The binder covers a patch of a bacterial CDP-alcohol phosphatidyltransferase made up of a strand, its neighbouring loops and parts of nearby helices.

Target sequence: MKKIVRIELEEARLIVDAAVAKSKEIGVLESVCVVDEGGFPIILERMNGARITGPQIAWNKAFTAAGHKRSTHLFTTPPNGPALPGNEAFGIQLSFEGKFAAFVGGFPIVIDDEVVGGIGLSGGNGEQDTAAGLAGLQALADELLKKEMKVLVQADIKK

Starting binder: MSEETERAVEQLLKIMKRAGKLKVKPGYDPNMKLTVTVTDDYVRLSMEPSDDEEEVEAFRKFLND

Modelled complex:
Amino acid sequence: MKKIVRIELEEARLIVDAAVAKSKEIGVLESVCVVDEGGFPIILERMNGARITGPQIAWNKAFTAAGHKRSTHLFTTPPNGPALPGNEAFGIQLSFEGKFAAFVGGFPIVIDDEVVGGIGLSGGNGEQDTAAGLAGLQALADELLKKEMKVLVQADIKK
Amino acid sequence: MSEETERAVEQLLKIMKRAGKLKVKPGYDPNMKLTVTVTDDYVRLSMEPSDDEEEVEAFRKFLND
């Protein structure tokens, strides 16, 4: 029997507000989604003027990262990305009616070595989406450090 | 609110409803409310626990429509 923390609106708001602040700083319009451990949105947000495809893609990335416990770019990072042609999970991106996101912009939320949710970002290039995502995770990390809880802040997460 | 903003709100509501149908079940906290926030910068949907029976029922009805 194991106890794990669960993120709620307060934690999700910290993440999203910091991600949006970073997006404004670097001049990109994002859609951002934070999901719980079940992949259900706690926050779904579209910055005004961001691409209309962004909210669905942001949720897909957050859902995938939380569910598979890994950053979404790792599915297709050469040479060993499992969703690359010729590798064991080629075609996985067709799962869940095409909602499995196997490209950059989804990151697991890891607290005390447990995946408790995910964040997804869509609207910029891969570096911009990643910068906004890391800013969100860093804001949560700074807050939870006060409670002696460790948030993993890095782009490449695989659990 | 502008027509563009209304379309953004509708889009996010459709995504949220569809996400709730994928989770169709027991193990999800049914005592939640949905909040729509519109600012000069963004449209945001948020979920949080609620003790207000009317808010909770409205959210359950929203997911089940």
């Amino acid at each position: 029997m194991k106890k794990i923390v669960r993120i709620e609106l307060e934690e999700a708001r910290l993440i999203v507000d910091a991600a949006v602040a970073k997006s404004k700083e670097i001049g990109v319009l994002e859609s951002v989604c934070v999901v719980d451990e079940g992949g259900f949105p706690i926050i779904l947000e579209r910055m005004n003027g961001a691409r209309i495809t962004g909210p669905q893609i942001a949720w897909n990335k957050a859902f995938t990262a939380a569910g598979h416990k890994r950053s979404t770019h790792l599915f297709t990072t050469p040479p060993n990305g499992p969703a690359l042609p010729g590798n064991e999970a080629f075609g996985i991106q067709l799962s869940f009616e095409g909602k499995f996101a196997a490209f950059v912009g989804g990151f697991p939320i890891v607290i005390d070595d447990e995946v408790v949710g995910g964040i997804g970002l869509s609207g910029g290039n891969g570096e911009q989406d990643t910068a906004a995502g890391l800013a969100g995770l860093q804001a949560l990390a700074d807050e939870l450090l006060k409670k002696e809880m460790k948030v993993l802040v890095q782009a490449d997460i695989k659990k | 609110m502008s027509e563009e903003t209304e379309r953004a709100v509708e889009q996010l509501l459709k995504i949220m409803k569809r996400a709730g149908k994928l989770k169709v079940k027991p193990g999800y906290d049914p005592n939640m409310k949905l909040t729509v926030t519109v600012t000069d910068d963004y449209v945001r949907l948020s979920m949080e626990p609620s003790d207000d029976e009317e808010e909770v029922e409205a959210f359950r009805k929203f997911l089940n429509d």

The binder's second strand pairs with the target's strand around Ile42 to Arg46, while its first helix lies across target Phe40, Pro41, Leu44, Pro55 and Trp59. All structures and outcomes here are computed, not measured. Each step edits the current lead, initially the starting binder.

## Step 1: Strand and loop

Binder Tyr28 grazes target Phe40, Arg44 forms salt bridges with target Asp17 and Glu45, and Leu45 pairs backbones with target Leu44. What follows from p.Tyr28Phe, p.Arg44Gln and p.Leu45His?

Prediction: The modelled interface deteriorates sharply, leaving no reliable pose. Glutamine cannot form those salt bridges, and histidine may unsettle the strand, but neither is tested alone.

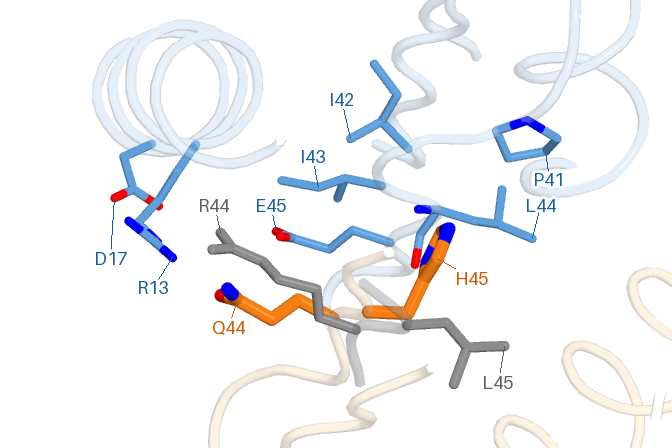
Edits p.Arg44Gln and p.Leu45His overlaid on the lead's pose near target Asp17, Leu44 and Glu45, with old side chains gray, new ones orange and target residues blue. Here and below, any dashes link polar atoms that lie close in one sampled model; the text follows the consensus of the predictions, so the two can differ.

## Step 2: Smaller strand residues

Binder Tyr42 rests on target Glu45, and Glu48 on target Leu9. What do p.Tyr42Ser and p.Glu48Ala do?

Prediction: The modelled interface improves, and this becomes the current lead. Ser42 hydrogen-bonds to target Glu45 and, through its backbone, Asn48; Ala48 still meets target Leu9. Smaller side chains may let the strand settle better.

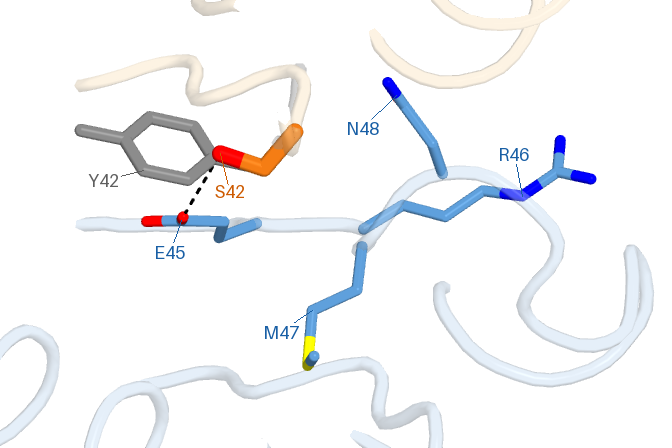
Edit p.Tyr42Ser beside target Glu45 and Asn48.

## Step 3: Along the helix

Binder Ile15 touches target Leu44, Pro55, Gln56 and Trp59; Ala19 meets target Pro41 and Trp59; Leu22 meets target Phe40. How do p.Ile15Val, p.Ala19His and p.Leu22Pro fare?

Prediction: The modelled interface deteriorates greatly. Val15 loses target Trp59, His19 trades target Pro41 for Gln56 and Lys99, and Pro22 only brushes target Phe40. Proline probably distorts the helix, and histidine may crowd it.

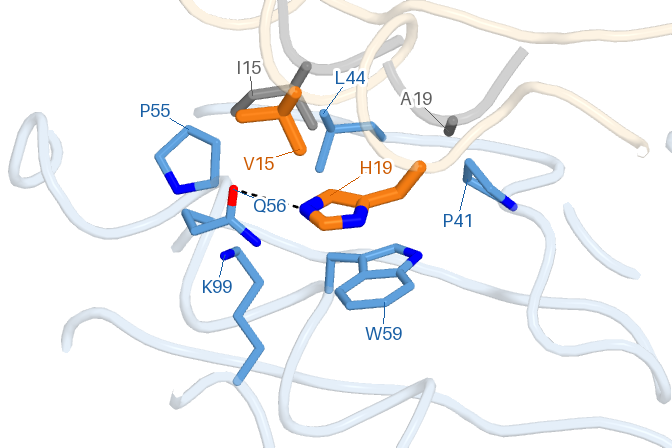
Edits p.Ile15Val and p.Ala19His among target Pro41, Gln56 and Trp59.

## Step 4: Polar contacts

Binder Gln11 hydrogen-bonds to target Arg46 and the Ile52 backbone. Thr39 grazes target Asn48, and Asp41 forms a salt bridge with target Lys24. What about p.Gln11Tyr, p.Thr39His and p.Asp41Val?

Prediction: No credible pose emerges, and the modelled interface deteriorates severely. Tyrosine may be unable to reproduce glutamine's bonds, though the edits cannot be separated.

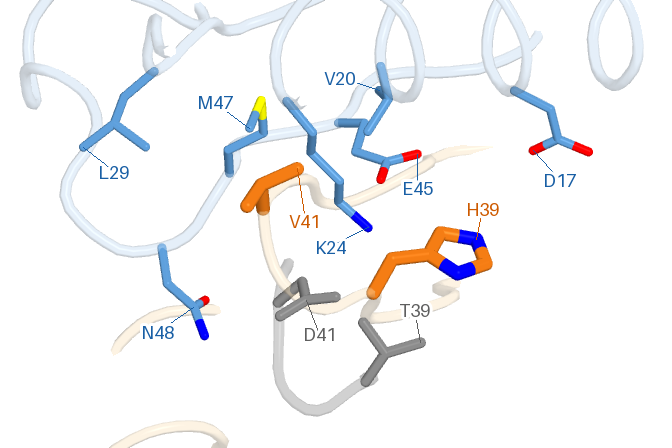
Edits p.Asp41Val and p.Thr39His overlaid on the lead's pose near target Lys24 and Asn48.

## Step 5: Arginines and isoleucine

Binder Lys23 pairs with target Asp36 and, like Tyr28, touches target Phe40. Ser46 skims target Leu9, Ile42 and Ile43. Where do p.Lys23Arg, p.Tyr28Arg and p.Ser46Ile take us?

Prediction: The modelled interface improves, so all three are carried forward. Arg23 keeps lysine's contacts, Arg28 finds no lasting partner, and Ile46 packs against target Leu9 and Ile43. That greasy contact could help, but no edit is isolated.

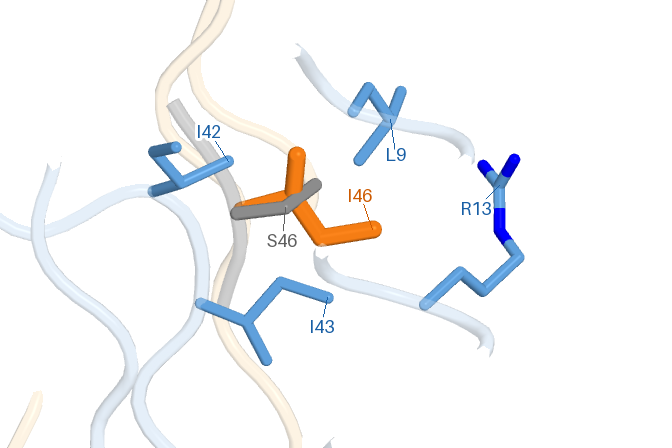
Edit p.Ser46Ile beside target Leu9 and Ile43.

## Step 6: Two prolines

Binder Arg7, Pro26 and Pro30 have no stable target contacts. Can p.Arg7Glu, p.Pro26Ala and p.Pro30Gly matter?

Prediction: They become part of the current lead, as the modelled interface improves. Ala26 reaches target Phe40, Leu22 meets target Trp59, and Arg28 pairs with target Glu37. Removing prolines may let the helix end and loop settle.

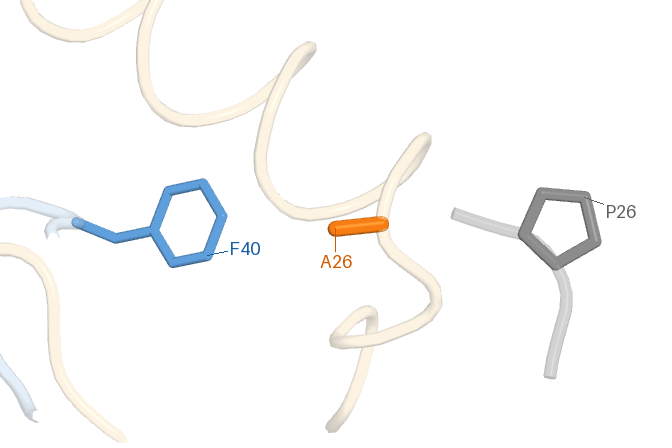
Edit p.Pro26Ala beside target Phe40, with the old binder overlaid on the new pose.

## Step 7: Mostly similar residues

Binder Arg18 brushes target Glu97, Val43 pairs backbones with target Arg46, and Ile46 touches target Leu9 and Ile43. What comes of p.Arg18Lys, p.Val43Ile and p.Ile46Ser?

Prediction: The modelled interface holds level, and the lead stays. Binder Ile43 keeps the backbone bond, Lys18 has no regular partner, and Ser46 makes only faint contact. Packing at 46 seems dispensable.

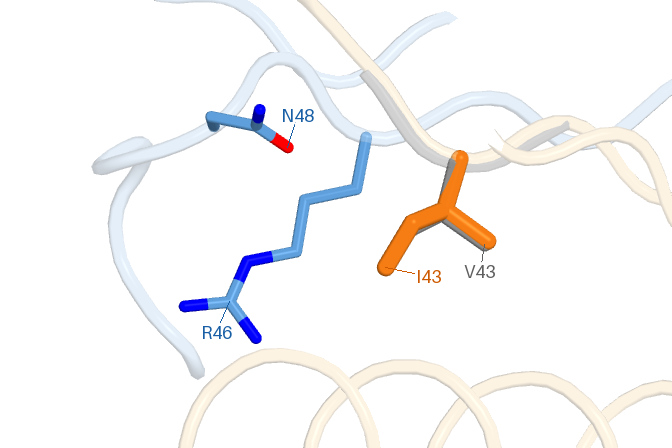
Edit p.Val43Ile near target Arg46 and Asn48.

## Step 8: Two alanines

Binder Ala8 grazes target Arg46, Ala19 sits on target Pro41 and Trp59, and Ile46 on target Leu9 and Ile43. How do p.Ala8Gly, p.Ala19Lys and p.Ile46Phe perform?

Prediction: The modelled interface deteriorates steeply. Gly8 and Phe46 keep the old contacts, but Lys19 loses both partners. As with histidine earlier, position 19 may lack room; glycine could also weaken the helix.

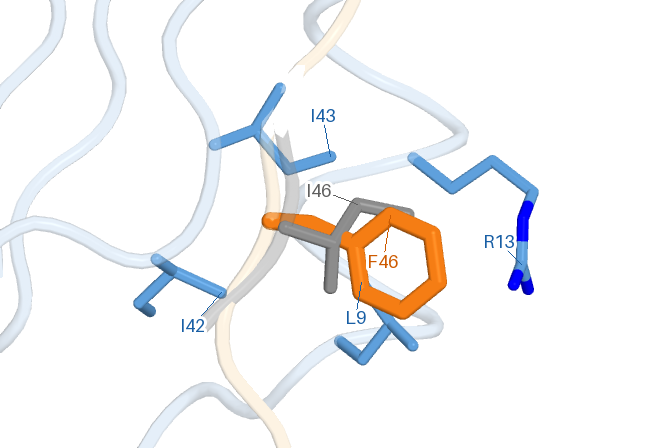
Edit p.Ile46Phe beside target Leu9 and Ile43.

## Step 9: Two reversals

Binder Glu7 has no settled partner, while Ile46 lies on target Leu9 and Ile43. What if p.Glu7Arg and p.Ile46Ser restore the originals?

Prediction: The modelled interface is essentially unchanged. Arg7 stays free and Ser46 skims the surface, suggesting that neither position sustains the earlier gains.

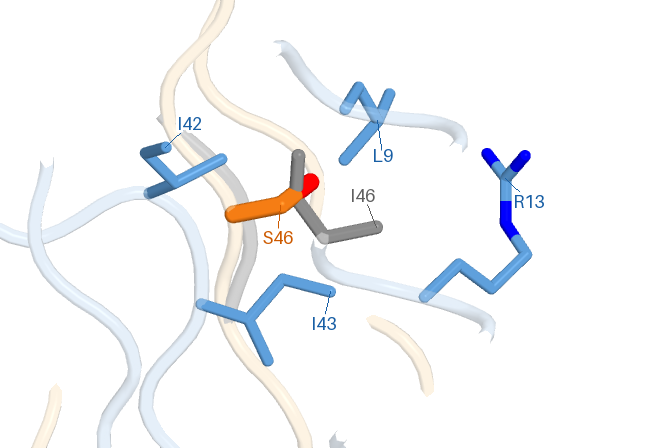
Edit p.Ile46Ser near target Leu9, Ile42 and Ile43.

## Step 10: Exchanging partners

Binder Ala8 brushes target Arg46, Arg28 meets target Glu37 and Phe40, and Ile46 meets target Leu9 and Ile43. What do p.Ala8Gln, p.Arg28Tyr and p.Ile46Thr bring?

Prediction: The modelled interface holds steady. Gln8 hydrogen-bonds to target Asn48 and the Arg46 backbone. Tyr28 and Thr46 preserve the packing, but the salt bridge goes. Gains and losses may cancel.

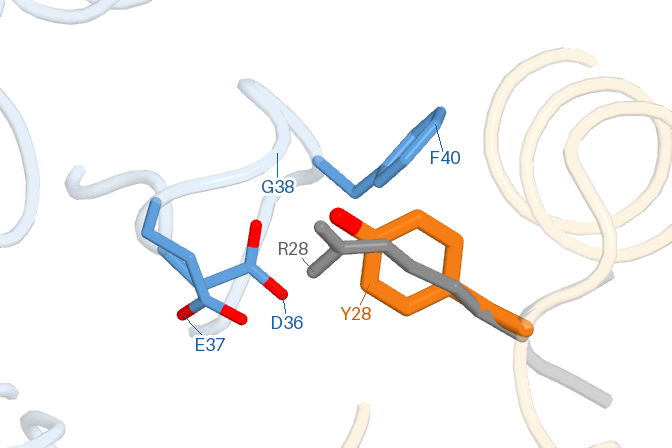
Edit p.Arg28Tyr near target Glu37 and Phe40.

## Step 11: Helix and strand

Binder Arg18 grazes target Glu97, Leu45 pairs backbones with target Leu44, and Ile46 rests on target Leu9 and Ile43. What happens with p.Arg18Pro, p.Leu45Thr and p.Ile46Pro?

Prediction: The modelled interface deteriorates drastically, with no dependable pose. Proline lacks the backbone hydrogen that helices and strands use for bonding, so both elements are probably disrupted.

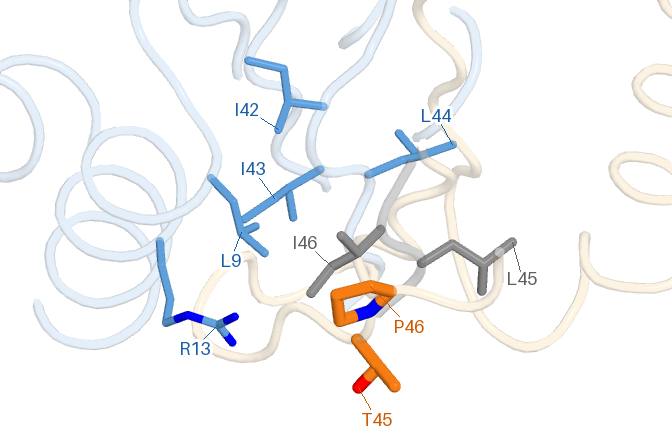
Edits p.Ile46Pro and p.Leu45Thr overlaid on the lead's pose near target Ile43 and Leu44.

## Step 12: Phenylalanine at 12

Binder Leu12 contacts target Leu44, Arg46 and Pro55; Arg23 touches target Phe40; the Asp40 backbone bonds to target Asn48. How do p.Leu12Phe, p.Arg23Lys and p.Asp40Asn compare?

Prediction: The modelled interface deteriorates heavily. Phe12 adds target Glu45, Lys23 adds target Asp36, and Asn40 keeps its bond. However, binder Gln11 loses both hydrogen bonds and its contact with target Pro55, perhaps displaced by the ring.

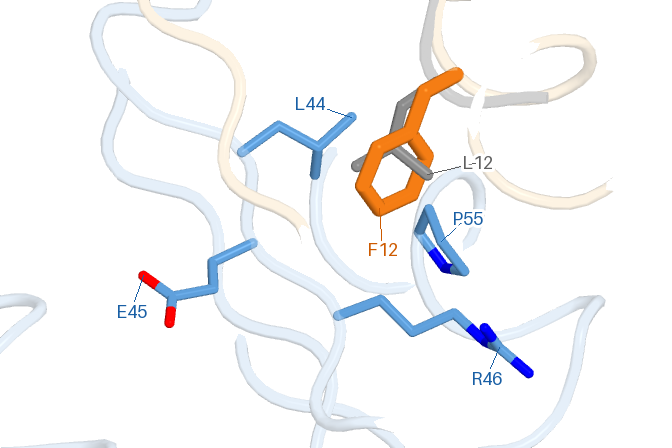
Edit p.Leu12Phe among target Leu44, Arg46 and Pro55.

## Step 13: The helix end

Binder Arg23 and Ala26 both touch target Phe40. What is the effect of p.Arg23Gln and p.Ala26Ser?

Prediction: The modelled interface stays much the same. Both retain that contact, though binder Leu22 leaves target Trp59. Position 23 apparently needs no charge.

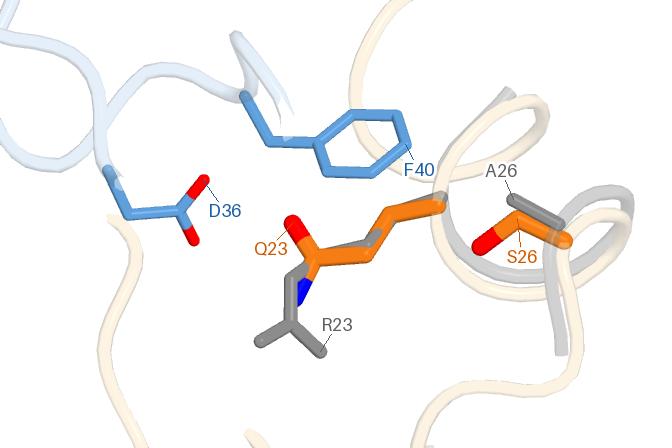
Edits p.Arg23Gln and p.Ala26Ser near target Asp36 and Phe40.

## Step 14: Larger rings

Binder Met16 lies on target Pro41 and Leu44, and Thr39 skims target Asn48. What results from p.Met16Trp and p.Thr39Tyr?

Prediction: The modelled interface deteriorates. Trp16 adds target Ile42 and Ile43, and Tyr39 brushes target Glu45, but binder Gln11, Asp41 and Met47 each lose packing. The bulk may shift the binder's seating.

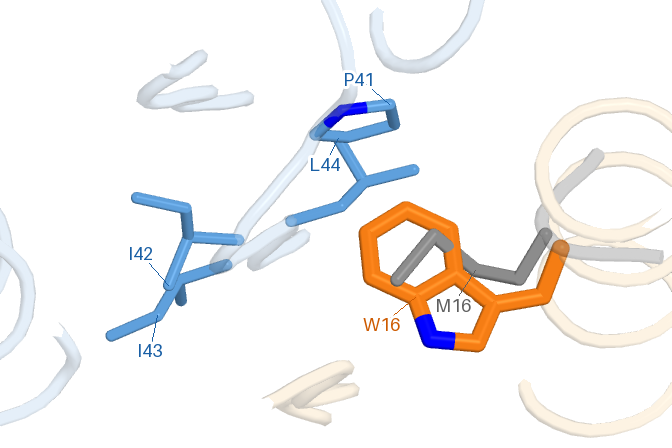
Edit p.Met16Trp beside target Pro41 to Leu44.

## Step 15: Size and charge

Binder Ile15 meets target Leu44, Pro55, Gln56 and Trp59; Leu22 touches target Trp59; Arg28 pairs with target Glu37. What about p.Ile15Tyr, p.Leu22Val and p.Arg28Glu?

Prediction: Here the modelled interface deteriorates. Tyr15 keeps isoleucine's partners, Val22 moves to target Phe40, and Glu28 pairs with target Arg6 instead. The contacts offer no clear explanation.

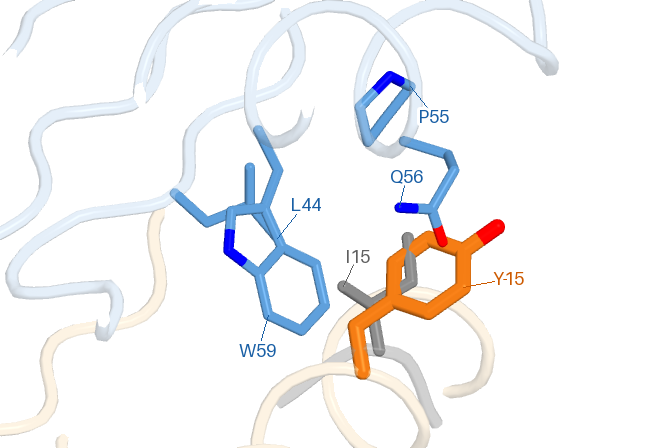
Edit p.Ile15Tyr among target Leu44, Pro55, Gln56 and Trp59.

## Step 16: The acidic turn

Binder Asp40 and Asp41 bond through their backbones to target Asn48, and Asp41 pairs with target Lys24. Arg18 grazes target Glu97. How do p.Arg18Lys, p.Asp40Tyr and p.Asp41Gln fare?

Prediction: The modelled interface is about as before. Lys18 still grazes its partner, both backbone bonds survive, and Gln41 hydrogen-bonds to target Lys24. Backbone seems to matter more than charge here.

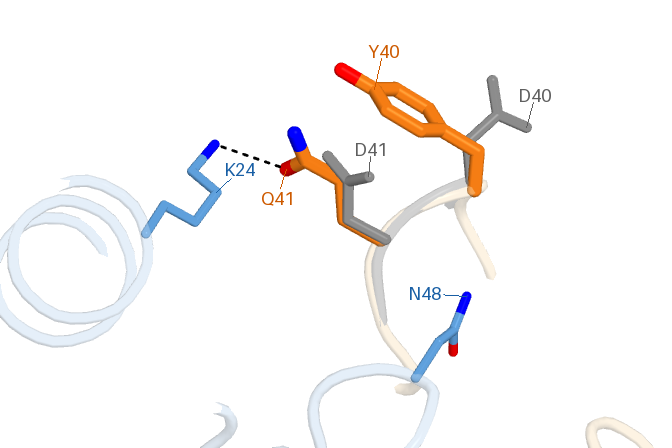
Edits p.Asp41Gln and p.Asp40Tyr near target Lys24 and Asn48.

## Step 17: Tyrosine at 12

Binder Glu4 has no persistent contact, Leu12 meets target Leu44, Arg46 and Pro55, and Ser42 hydrogen-bonds to target Glu45. What do p.Glu4Phe, p.Leu12Tyr and p.Ser42Val do?

Prediction: The modelled interface deteriorates. Phe4 reaches target Ile52, while Val42 loses serine's bond. Tyr12 leaves target Leu44 and takes over binder Gln11's hydrogen bonds, again suggesting that a ring displaces its neighbour.

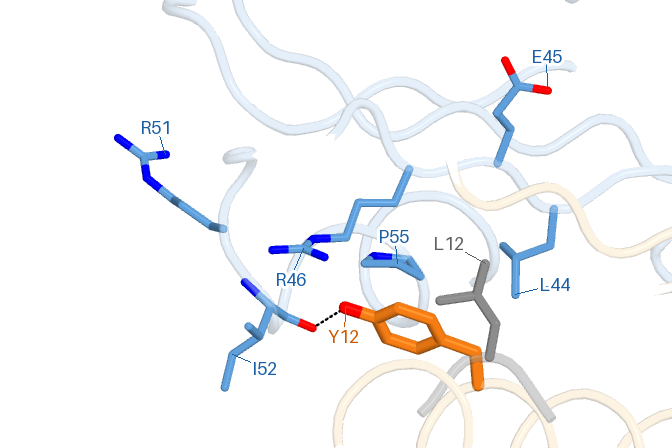
Edit p.Leu12Tyr near target Arg46, Ile52 and Pro55.

## Step 18: Both strand ends

Binder Asp41 pairs with target Lys24, and Met47 touches target Pro41. Their backbones bond to target Asn48 and Ile42, respectively. What follows from p.Asp41Leu and p.Met47Phe?

Prediction: The modelled interface shows little change. Leu41 loses the salt bridge and Phe47 the packing, but both backbone bonds remain and probably suffice.

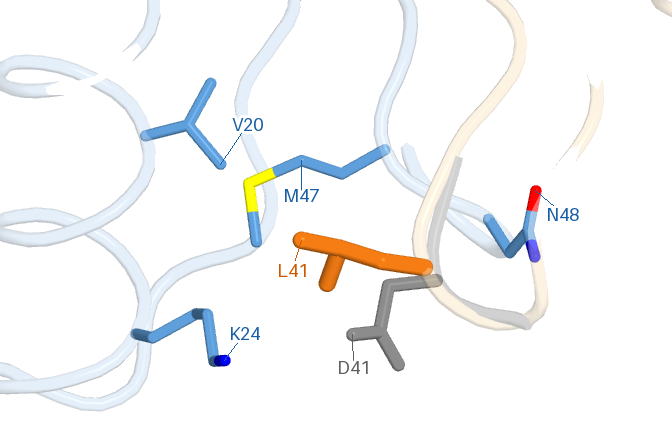
Edit p.Asp41Leu near target Lys24 and Asn48.

## Step 19: Methionine at 12

Binder Leu12 touches target Leu44, Arg46 and Pro55; Ala26 meets target Phe40; Ile46 meets target Leu9 and Ile43. How do p.Leu12Met, p.Ala26Ser and p.Ile46Leu turn out?

Prediction: The modelled interface remains comparable. Met12 adds target Glu45, Ser26 keeps its contact, and Leu46 retains only target Leu9. Binder Gln11 loses target Arg46 and Pro55 but keeps its Ile52 bond, perhaps because methionine flexes where rings cannot.

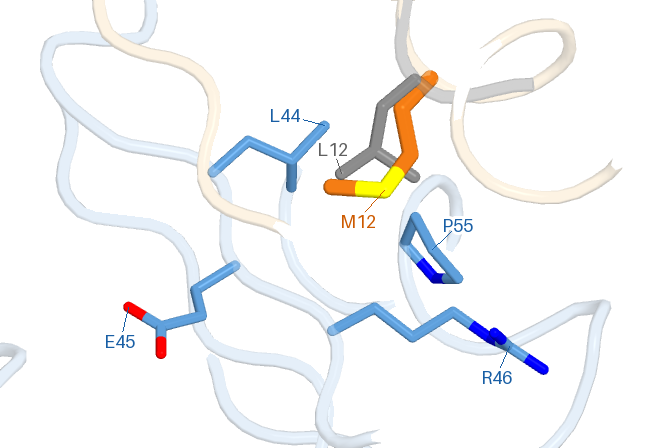
Edit p.Leu12Met among target Leu44, Glu45, Arg46 and Pro55.

## What the target wants

The best design comes from step 6 and carries the edits of steps 2, 5 and 6. Its modelled interface improves greatly on the start, and its pose is predicted with confidence.

Final binder: MSEETEEAVEQLLKIMKRAGKLRVKAGRDGNMKLTVTVTDDSVRLIMAPSDDEEEVEAFRKFLND

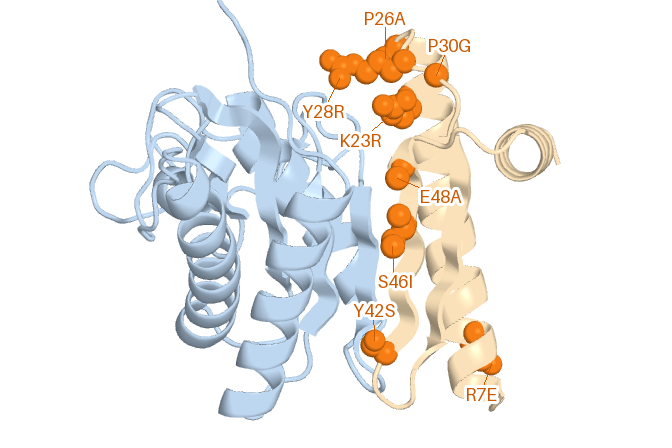
The final complex, with the target pale blue, the binder pale orange and side chains that differ from the start as orange spheres.

Because edits came in groups, these preferences are inferences. The predictions favor an unbroken binder strand, bonded through the backbones of positions 41, 43, 45 and 47 to target Asn48, Arg46, Leu44 and Ile42. They favor small, polar Ser42 beside target Glu45, and keeping Leu45 and positively charged Arg44, which reaches target Asp17 and Glu45.

On the binder's helix, they favor Gln11 bonded to the target Ile52 backbone, leucine or methionine at 12, and nonpolar Ile15, Met16 and small Ala19 over target Pro41, Leu44, Pro55 and Trp59. Small residues suit position 26 beside target Phe40, while positions 7, 23, 40, 41 and 46 tolerate variety. The predictions argue against rings at 11, 12, 15 and 16, bulk at 19, and proline within the helix or pairing strand.